# Designing an antibody Fv against an efflux adaptor subunit

The target is the efflux RND transporter periplasmic adaptor subunit from an unclassified Raoultella.

Target sequence: MSDSIVLTGQIHARREVNLAFQLAGKIVAGPAEVGDEIKVGQIVARLENTTELNTCDAAQADLAAARAVLTQAQTNERRLAVLAKERAVSYMDYEDVERQMKTAREQVRAAGVPLGSAEAQLGYTVLRATADSVVVAKHAEVGEVVATGSQVITLAQHGGLDAYFDAPARLP

Starting Fv, numbered sequentially along each chain: VH: QVQLVQSGAEVKKPGSSVKVSCKASGYTFTDLNINWVRQAPGQGLEWMGEIDPEDGKTYYNEKFKAKATITADKSTSTAYMELSSLRSEDTAVYYCARPQDTSLYILEYWGQGTTVTVSS VL: DIQMTQSPSSLSASVGDRVTITCRASQDIEDELNWYQQKPGKAPKLLIYYTDRLQSGVPSRFSGSGSGTDFTFTISSLQPEDIATYFCQQDDRFPYTFGGGTKVEIK

The predicted pose of the binder on its target:
Amino acid sequence: MSDSIVLTGQIHARREVNLAFQLAGKIVAGPAEVGDEIKVGQIVARLENTTELNTCDAAQADLAAARAVLTQAQTNERRLAVLAKERAVSYMDYEDVERQMKTAREQVRAAGVPLGSAEAQLGYTVLRATADSVVVAKHAEVGEVVATGSQVITLAQHGGLDAYFDAPARLP
Amino acid sequence: QVQLVQSGAEVKKPGSSVKVSCKASGYTFTDLNINWVRQAPGQGLEWMGEIDPEDGKTYYNEKFKAKATITADKSTSTAYMELSSLRSEDTAVYYCARPQDTSLYILEYWGQGTTVTVSS
Amino acid sequence: DIQMTQSPSSLSASVGDRVTITCRASQDIEDELNWYQQKPGKAPKLLIYYTDRLQSGVPSRFSGSGSGTDFTFTISSLQPEDIATYFCQQDDRFPYTFGGGTKVEIK
Repeated sequence: MSDSIVLTGQIHARREVNLAFQLAGKIVAGPAEVGDEIKVGQIVARLENTTELNTCDAAQADLAAARAVLTQAQTNERRLAVLAKERAVSYMDYEDVERQMKTAREQVRAAGVPLGSAEAQLGYTVLRATADSVVVAKHAEVGEVVATGSQVITLAQHGGLDAYFDAPARLP
Repeated sequence: QVQLVQSGAEVKKPGSSVKVSCKASGYTFTDLNINWVRQAPGQGLEWMGEIDPEDGKTYYNEKFKAKATITADKSTSTAYMELSSLRSEDTAVYYCARPQDTSLYILEYWGQGTTVTVSS
Repeated sequence: DIQMTQSPSSLSASVGDRVTITCRASQDIEDELNWYQQKPGKAPKLLIYYTDRLQSGVPSRFSGSGSGTDFTFTISSLQPEDIATYFCQQDDRFPYTFGGGTKVEIK
């Protein structure tokens, strides 16, 4: 005959994390449903991102245009450097092409900054889990316009679950 | 993940020629020039020249203009460098390299190098 | 062609030491100076471009400074994995040219 002891206990998640967007906007996907298991890096909600995508596309086009100018200017500088060394063009002609190349280099350097900013803004339109988690609460729905910092979803991160048991007054 | 993979080591006799290949992957081959750099044993690096794979135009360091012929094949995303009339001083490691996307001229990605040994 | 004179040609230092390598251009190259690391049997690796900008993934103990004709490369605290030859390179104008290299060893 085996005796068993029934212990009552509660399981507590070690951490709950409230996720919110860094941008205001309309939710177009998610949030994930309560009880869903979420893996690290998984997207749990998205904002409408048409403006952010268009800004990225514009910045990328500007960078590409600057690169095309630089490609042509570098080709010209290389060609005239060879010709100037062979004394087939004047030093003044070479200097003009070198100056054009340097200007184009600076324009490429400058065009990279807006692209980086646009990519960051686009990244803010998605919420990602930072650890394996379970969804414990939703605070927003698809179609809802949320403000910057408004809670969208609460996740319980898998860092271990604490079990706490009440011991019986006496044991057999 | 940009990658440049070069052909294997070569041992050649004086007076012969060698063609080194550099296969590019992970980007649009025609967007960026392929550069060639040599390193003689125990010595530093020397920039040899470059090719624009879009139109095949080449630009050489004058020191190597009569020695090296750089070509590219768009259909296989492969650049080549042929060294002619090999002499013992052509013994070196030869690298291909590609610039950063952002600068278009600062060499970020390098092949593993191809050792060419010229001995009689 | 722009000549790049690098010094010293070799040096030996202890782990934790500050290491300084200099590079001098034969004419003004503004900030168009790059630094490469080459470990034995490996291809060069870009560490620094535009004189002082670290390439992605390069540890912050590496730094560069200078302008015009005089440039400096510094390892703030030498680590065992920093044993390599270091090269400067100008890309201000065609043809691009490298310094002669500095071999860094651990005592």

All structures and binding effects here are a prediction model's best guesses, not measurements.

## The CDR3 loops

What follows from changing heavy-chain tyrosine 105 to histidine and light-chain arginine 93 to glycine? Predicted affinity falls sharply. Tyr105 lay against target Gln74 and Arg105, and Arg93 paired with target Glu98. The variant cannot be placed reliably on the target, so its contacts offer no explanation.

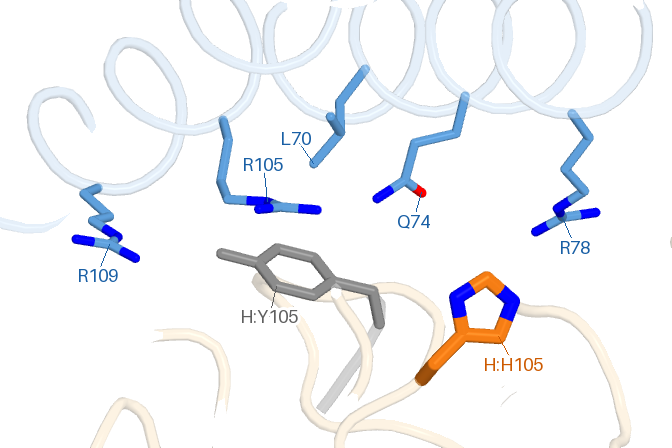
Heavy-chain tyrosine 105 to histidine near target Gln74 and Arg105, with the old side chain gray, the new orange and target residues blue. Each close-up shows one of several predicted models, with close polar atoms joined by dashes; the text follows the consensus of the predictions, so the two can differ.

What about heavy-chain aspartate 101 to glutamate with serine 103 to aspartate? This design ranks better and becomes the parent sequence. Glu101 keeps a backbone hydrogen bond to target Arg67. Ser103 only grazed the target, whereas Asp103 forms salt bridges with its Arg105 and Arg109. Matching that positive patch probably helps, although the pose also shifts and neither substitution is tested alone.

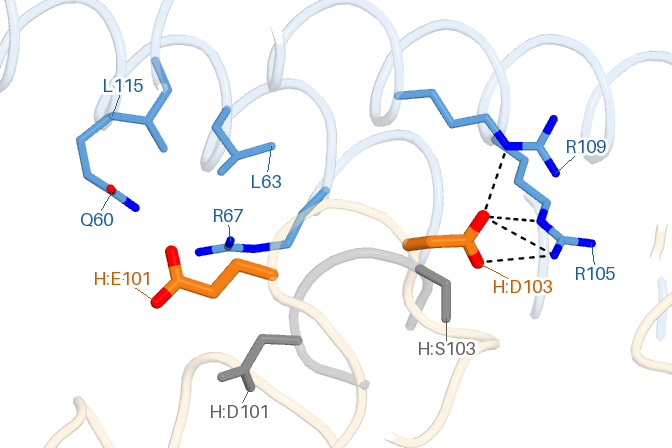
Heavy-chain aspartate 101 to glutamate and serine 103 to aspartate, with target Arg67, Arg105 and Arg109.

How do heavy-chain tyrosine 105 to phenylalanine and isoleucine 106 to valine fare? The Fv is predicted to bind more tightly, and both carry forward. Phe105 still rests against target Gln74 and Arg105, giving up the hydrogen bond to Gln74 and contact with Leu70. Position 106 stays peripheral, while heavy-chain Glu50 now hydrogen-bonds to target Gln74, perhaps replacing the missing hydroxyl.

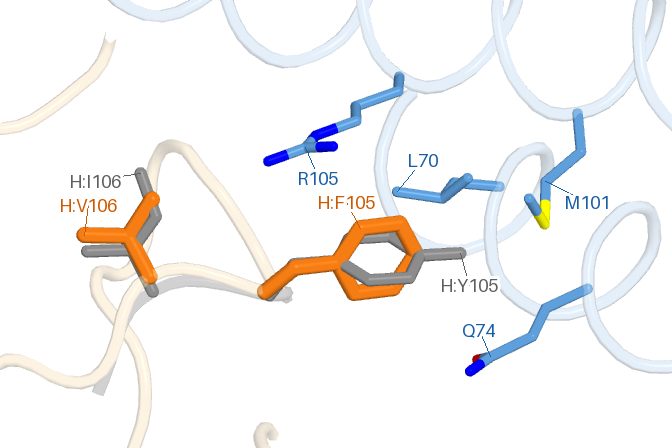
Heavy-chain tyrosine 105 to phenylalanine and isoleucine 106 to valine, with target Gln74 and Arg105.

What happens with heavy-chain leucine 104 to proline and light-chain phenylalanine 94 to tyrosine? The pair ranks worse. Pro104 keeps leucine's contact with target Leu70 but loses Arg67, and Tyr94 only brushes target Arg78, where phenylalanine sat closely. Reduced packing at either site could be responsible.

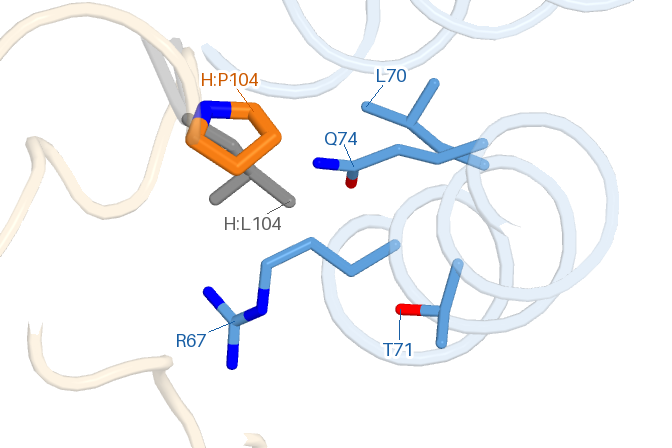
Heavy-chain leucine 104 to proline, with target Arg67 and Leu70.

## Around target Gln74 and Arg78

Where do heavy-chain tyrosine 59 to threonine and light-chain phenylalanine 94 to asparagine lead? Predicted affinity is about unchanged, and the parent sequence stays. Thr59 hydrogen-bonds to target Arg78 instead of Thr75, while Asn94 makes no lasting contact. Either both rings are dispensable, or the new bond offsets their loss.

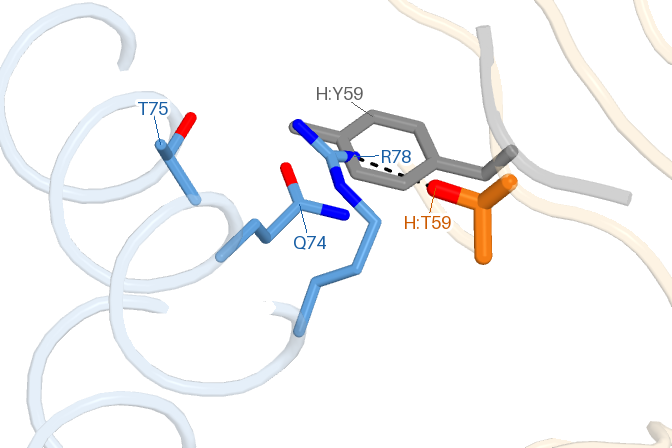
Heavy-chain tyrosine 59 to threonine, with target Thr75 and Arg78.

What comes of heavy-chain asparagine 33 to lysine with light-chain phenylalanine 94 to tyrosine? This Fv is predicted to bind more weakly. Both new residues hydrogen-bond to target Gln74, but heavy-chain Glu50 and Tyr59 lose their hydrogen bonds. Lys33 also brings positive charge near target Arg78, a likely source of repulsion.

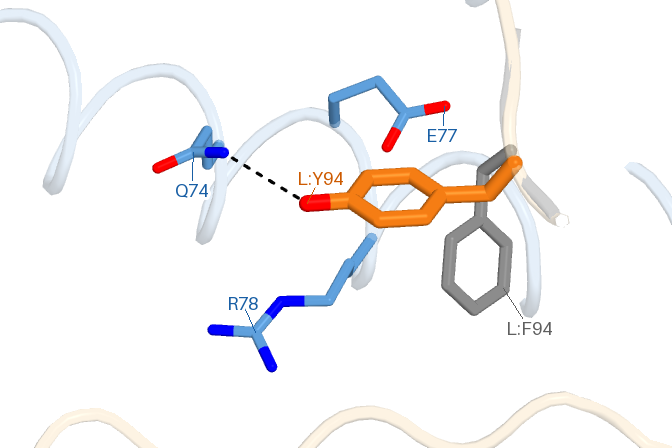
Light-chain phenylalanine 94 to tyrosine, with target Gln74 and Arg78.

## Around target Arg105 and Arg109

How does the Fv respond to heavy-chain leucine 32 to aspartate and aspartate 103 to glutamate? It ranks far worse. Asp32 trades leucine's packing against target Arg67 for a salt bridge, and the longer Glu103 holds target Arg109 but loses Arg105. Shape and reach may matter alongside charge.

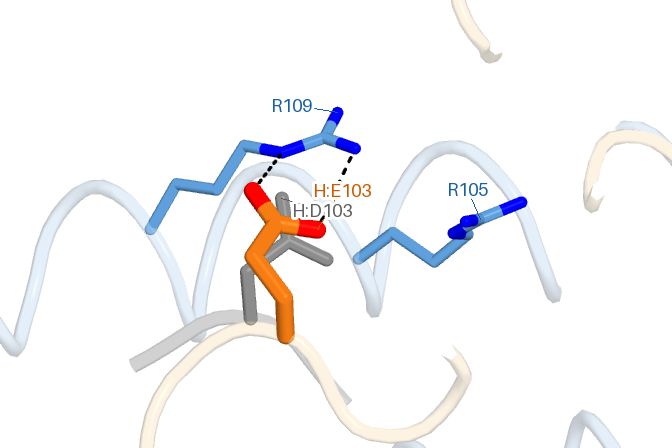
Heavy-chain aspartate 103 to glutamate, with target Arg105 and Arg109.

What about light-chain glutamate 32 to tryptophan and phenylalanine 94 to methionine? Predicted affinity falls. Trp32 lies across target Lys102, Arg105 and Arg109, but glutamate's salt bridges to both arginines disappear. Met94 preserves contact with target Arg78, making the lost charge a plausible cause.

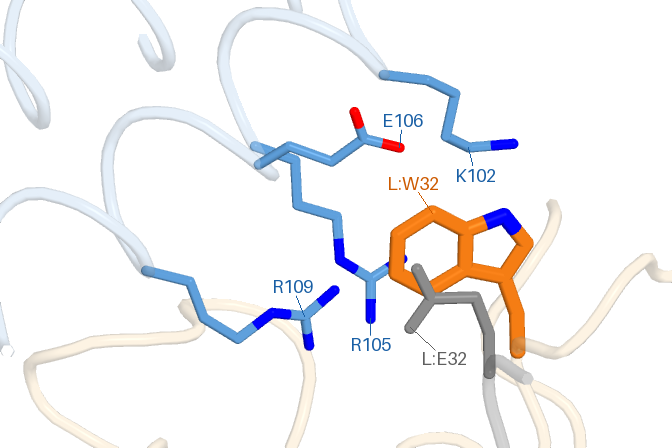
Light-chain glutamate 32 to tryptophan, with target Lys102, Arg105 and Arg109.

## The heavy-chain periphery

What do heavy-chain aspartate 52 to asparagine and glutamine 100 to lysine do? The design is predicted to bind better and becomes the parent sequence. Position 52 still just skims target Thr71, and position 100 has no consistent contact before or after. Heavy-chain Glu101 gains a hydrogen bond to target Gln60, but other interactions vanish, so the contacts leave this round largely unexplained.

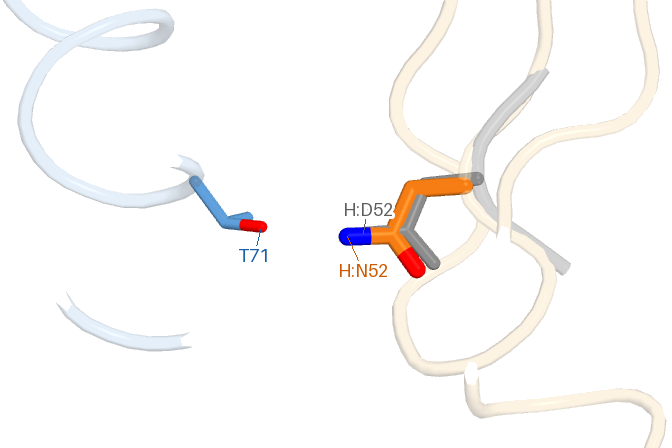
Heavy-chain aspartate 52 to asparagine, with target Thr71.

And heavy-chain asparagine 33 to arginine with valine 106 to aspartate? Predicted affinity drops steeply. Arg33 presses against target Gln74, which asparagine hardly reached, but like the earlier lysine it sits near positive Arg78. Asp106 loses valine's faint contact with target Arg105. Repulsion and a poorly accommodated acid may both contribute.

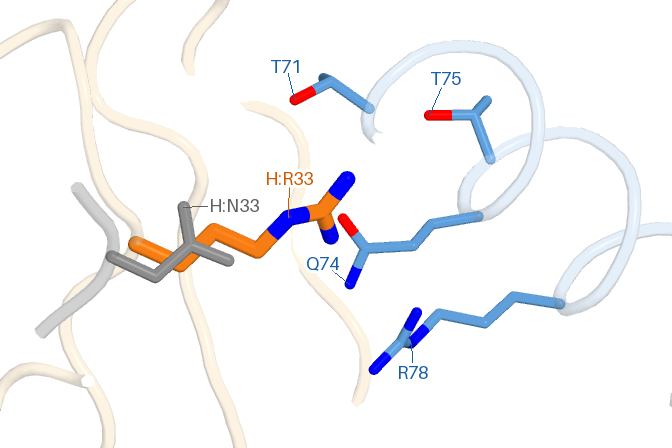
Heavy-chain asparagine 33 to arginine, with target Gln74 and Arg78.

## Across the target's helical face

What results from light-chain glutamate 32 to tyrosine and tyrosine 50 to aspartate? The variant is predicted to bind worse. Tyr32 gains packing and a hydrogen bond to target Glu106 but forfeits the salt bridges to Arg105 and Arg109. Asp50 replaces ring contact with a salt bridge to target Arg109. Relocating the acid apparently fails to compensate.

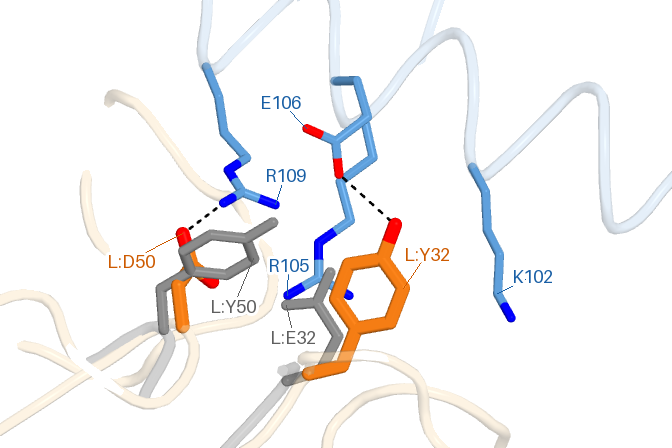
Light-chain glutamate 32 to tyrosine and tyrosine 50 to aspartate, with target Arg105, Glu106 and Arg109.

How about heavy-chain glutamate 101 to tyrosine and threonine 102 to glutamine? This round ranks worse. Gln102 meets target Gly112 as threonine did. Tyr101 leans on target Arg67 but loses the salt bridge and backbone hydrogen bond there, plus the bond to Gln60, suggesting that those polar links matter.

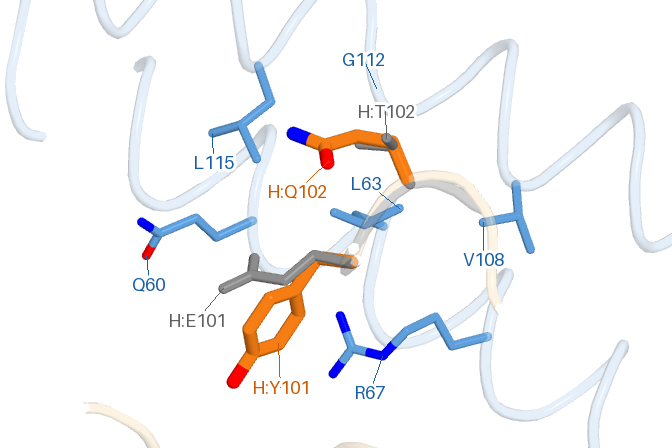
Heavy-chain glutamate 101 to tyrosine and threonine 102 to glutamine, with target Gln60, Arg67 and Gly112.

What is the effect of heavy-chain tyrosine 59 to glutamate and phenylalanine 105 to methionine? Binding is predicted to weaken. Glu59 stays against target Arg78 but loses Gln74 and the hydrogen bond to Thr75. Met105 keeps the ring's partners and adds target Met101. The losses at 59 or methionine's flexibility might outweigh that addition.

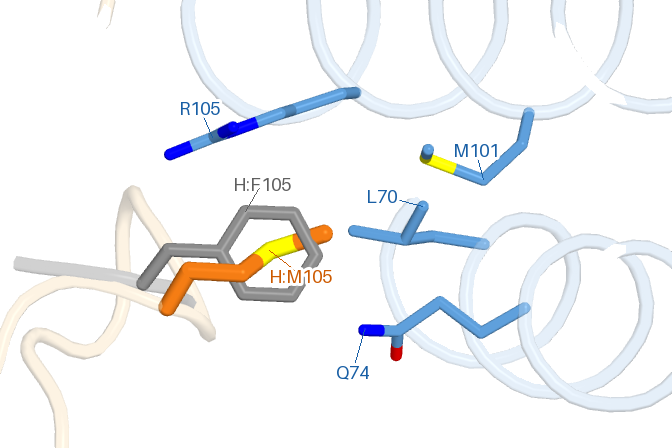
Heavy-chain phenylalanine 105 to methionine, with target Gln74, Met101 and Arg105.

How do heavy-chain phenylalanine 105 to valine and light-chain arginine 93 to lysine compare with the parent sequence? They rank worse. Lys93 retains the salt bridge to target Glu98, whereas little Val105 scarcely reaches target Gln74 and Arg105. Losing the ring's packing seems the likelier cause.

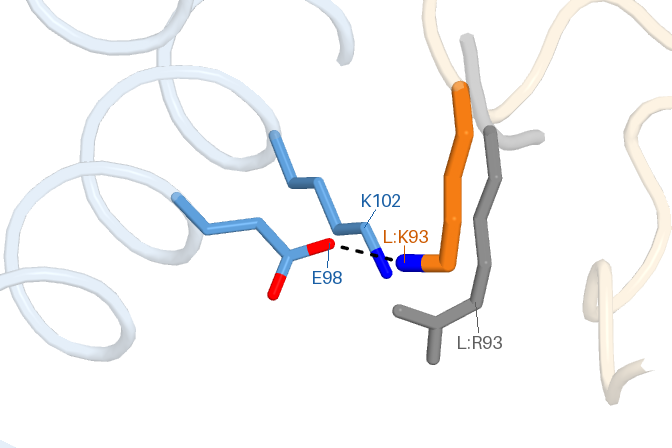
Light-chain arginine 93 to lysine, with target Glu98 and Lys102.

What happens with heavy-chain leucine 32 to glutamate and light-chain aspartate 91 to glutamate? The Fv is predicted to bind far more weakly. Glu32 exchanges packing for a salt bridge to target Arg67, while heavy-chain Asp31 and Glu101 lose theirs, possibly through competition. Glu91 keeps its backbone hydrogen bond, but its salt bridge moves from target Arg105 to Arg109.

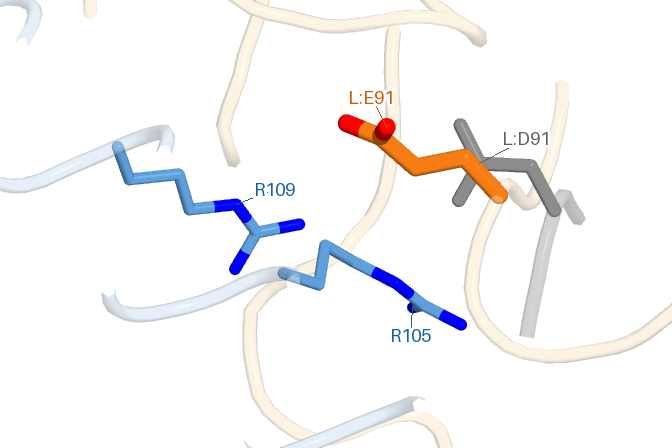
Light-chain aspartate 91 to glutamate, with target Arg105 and Arg109.

## The whole interface

The best design comes from round nine and ranks far better than the start, with a confidently predicted interface. It carries heavy-chain Asn52, Lys100, Glu101, Asp103, Phe105 and Val106.

Final Fv: VH: QVQLVQSGAEVKKPGSSVKVSCKASGYTFTDLNINWVRQAPGQGLEWMGEINPEDGKTYYNEKFKAKATITADKSTSTAYMELSSLRSEDTAVYYCARPKETDLFVLEYWGQGTTVTVSS VL: DIQMTQSPSSLSASVGDRVTITCRASQDIEDELNWYQQKPGKAPKLLIYYTDRLQSGVPSRFSGSGSGTDFTFTISSLQPEDIATYFCQQDDRFPYTFGGGTKVEIK

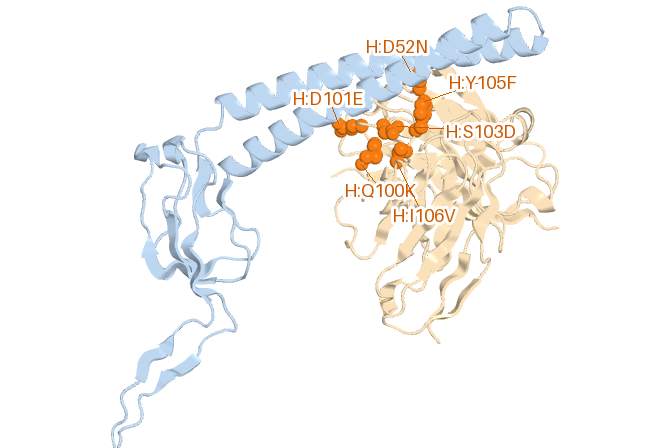
The final complex, with the target pale blue, the Fv pale orange and substituted side chains as orange spheres.

The predictions favor well-placed acids facing the target's arginines: heavy-chain Asp31 and Glu101 for Arg67, heavy-chain Asp103 and light-chain Glu32 for Arg105 and Arg109, and light-chain Asp91 for Arg105. They also favor packing beside those charges, with leucines at heavy-chain 32 and 104 and aromatic rings at heavy-chain 105 and light-chain 50.

Because substitutions came in pairs, the cautions are tentative. The predictions discourage acids at heavy-chain 32, positive charge at heavy-chain 33, proline at heavy-chain 104, lengthening the aspartates that hold target Arg105, and trading salt-bridging glutamates for aromatic bulk.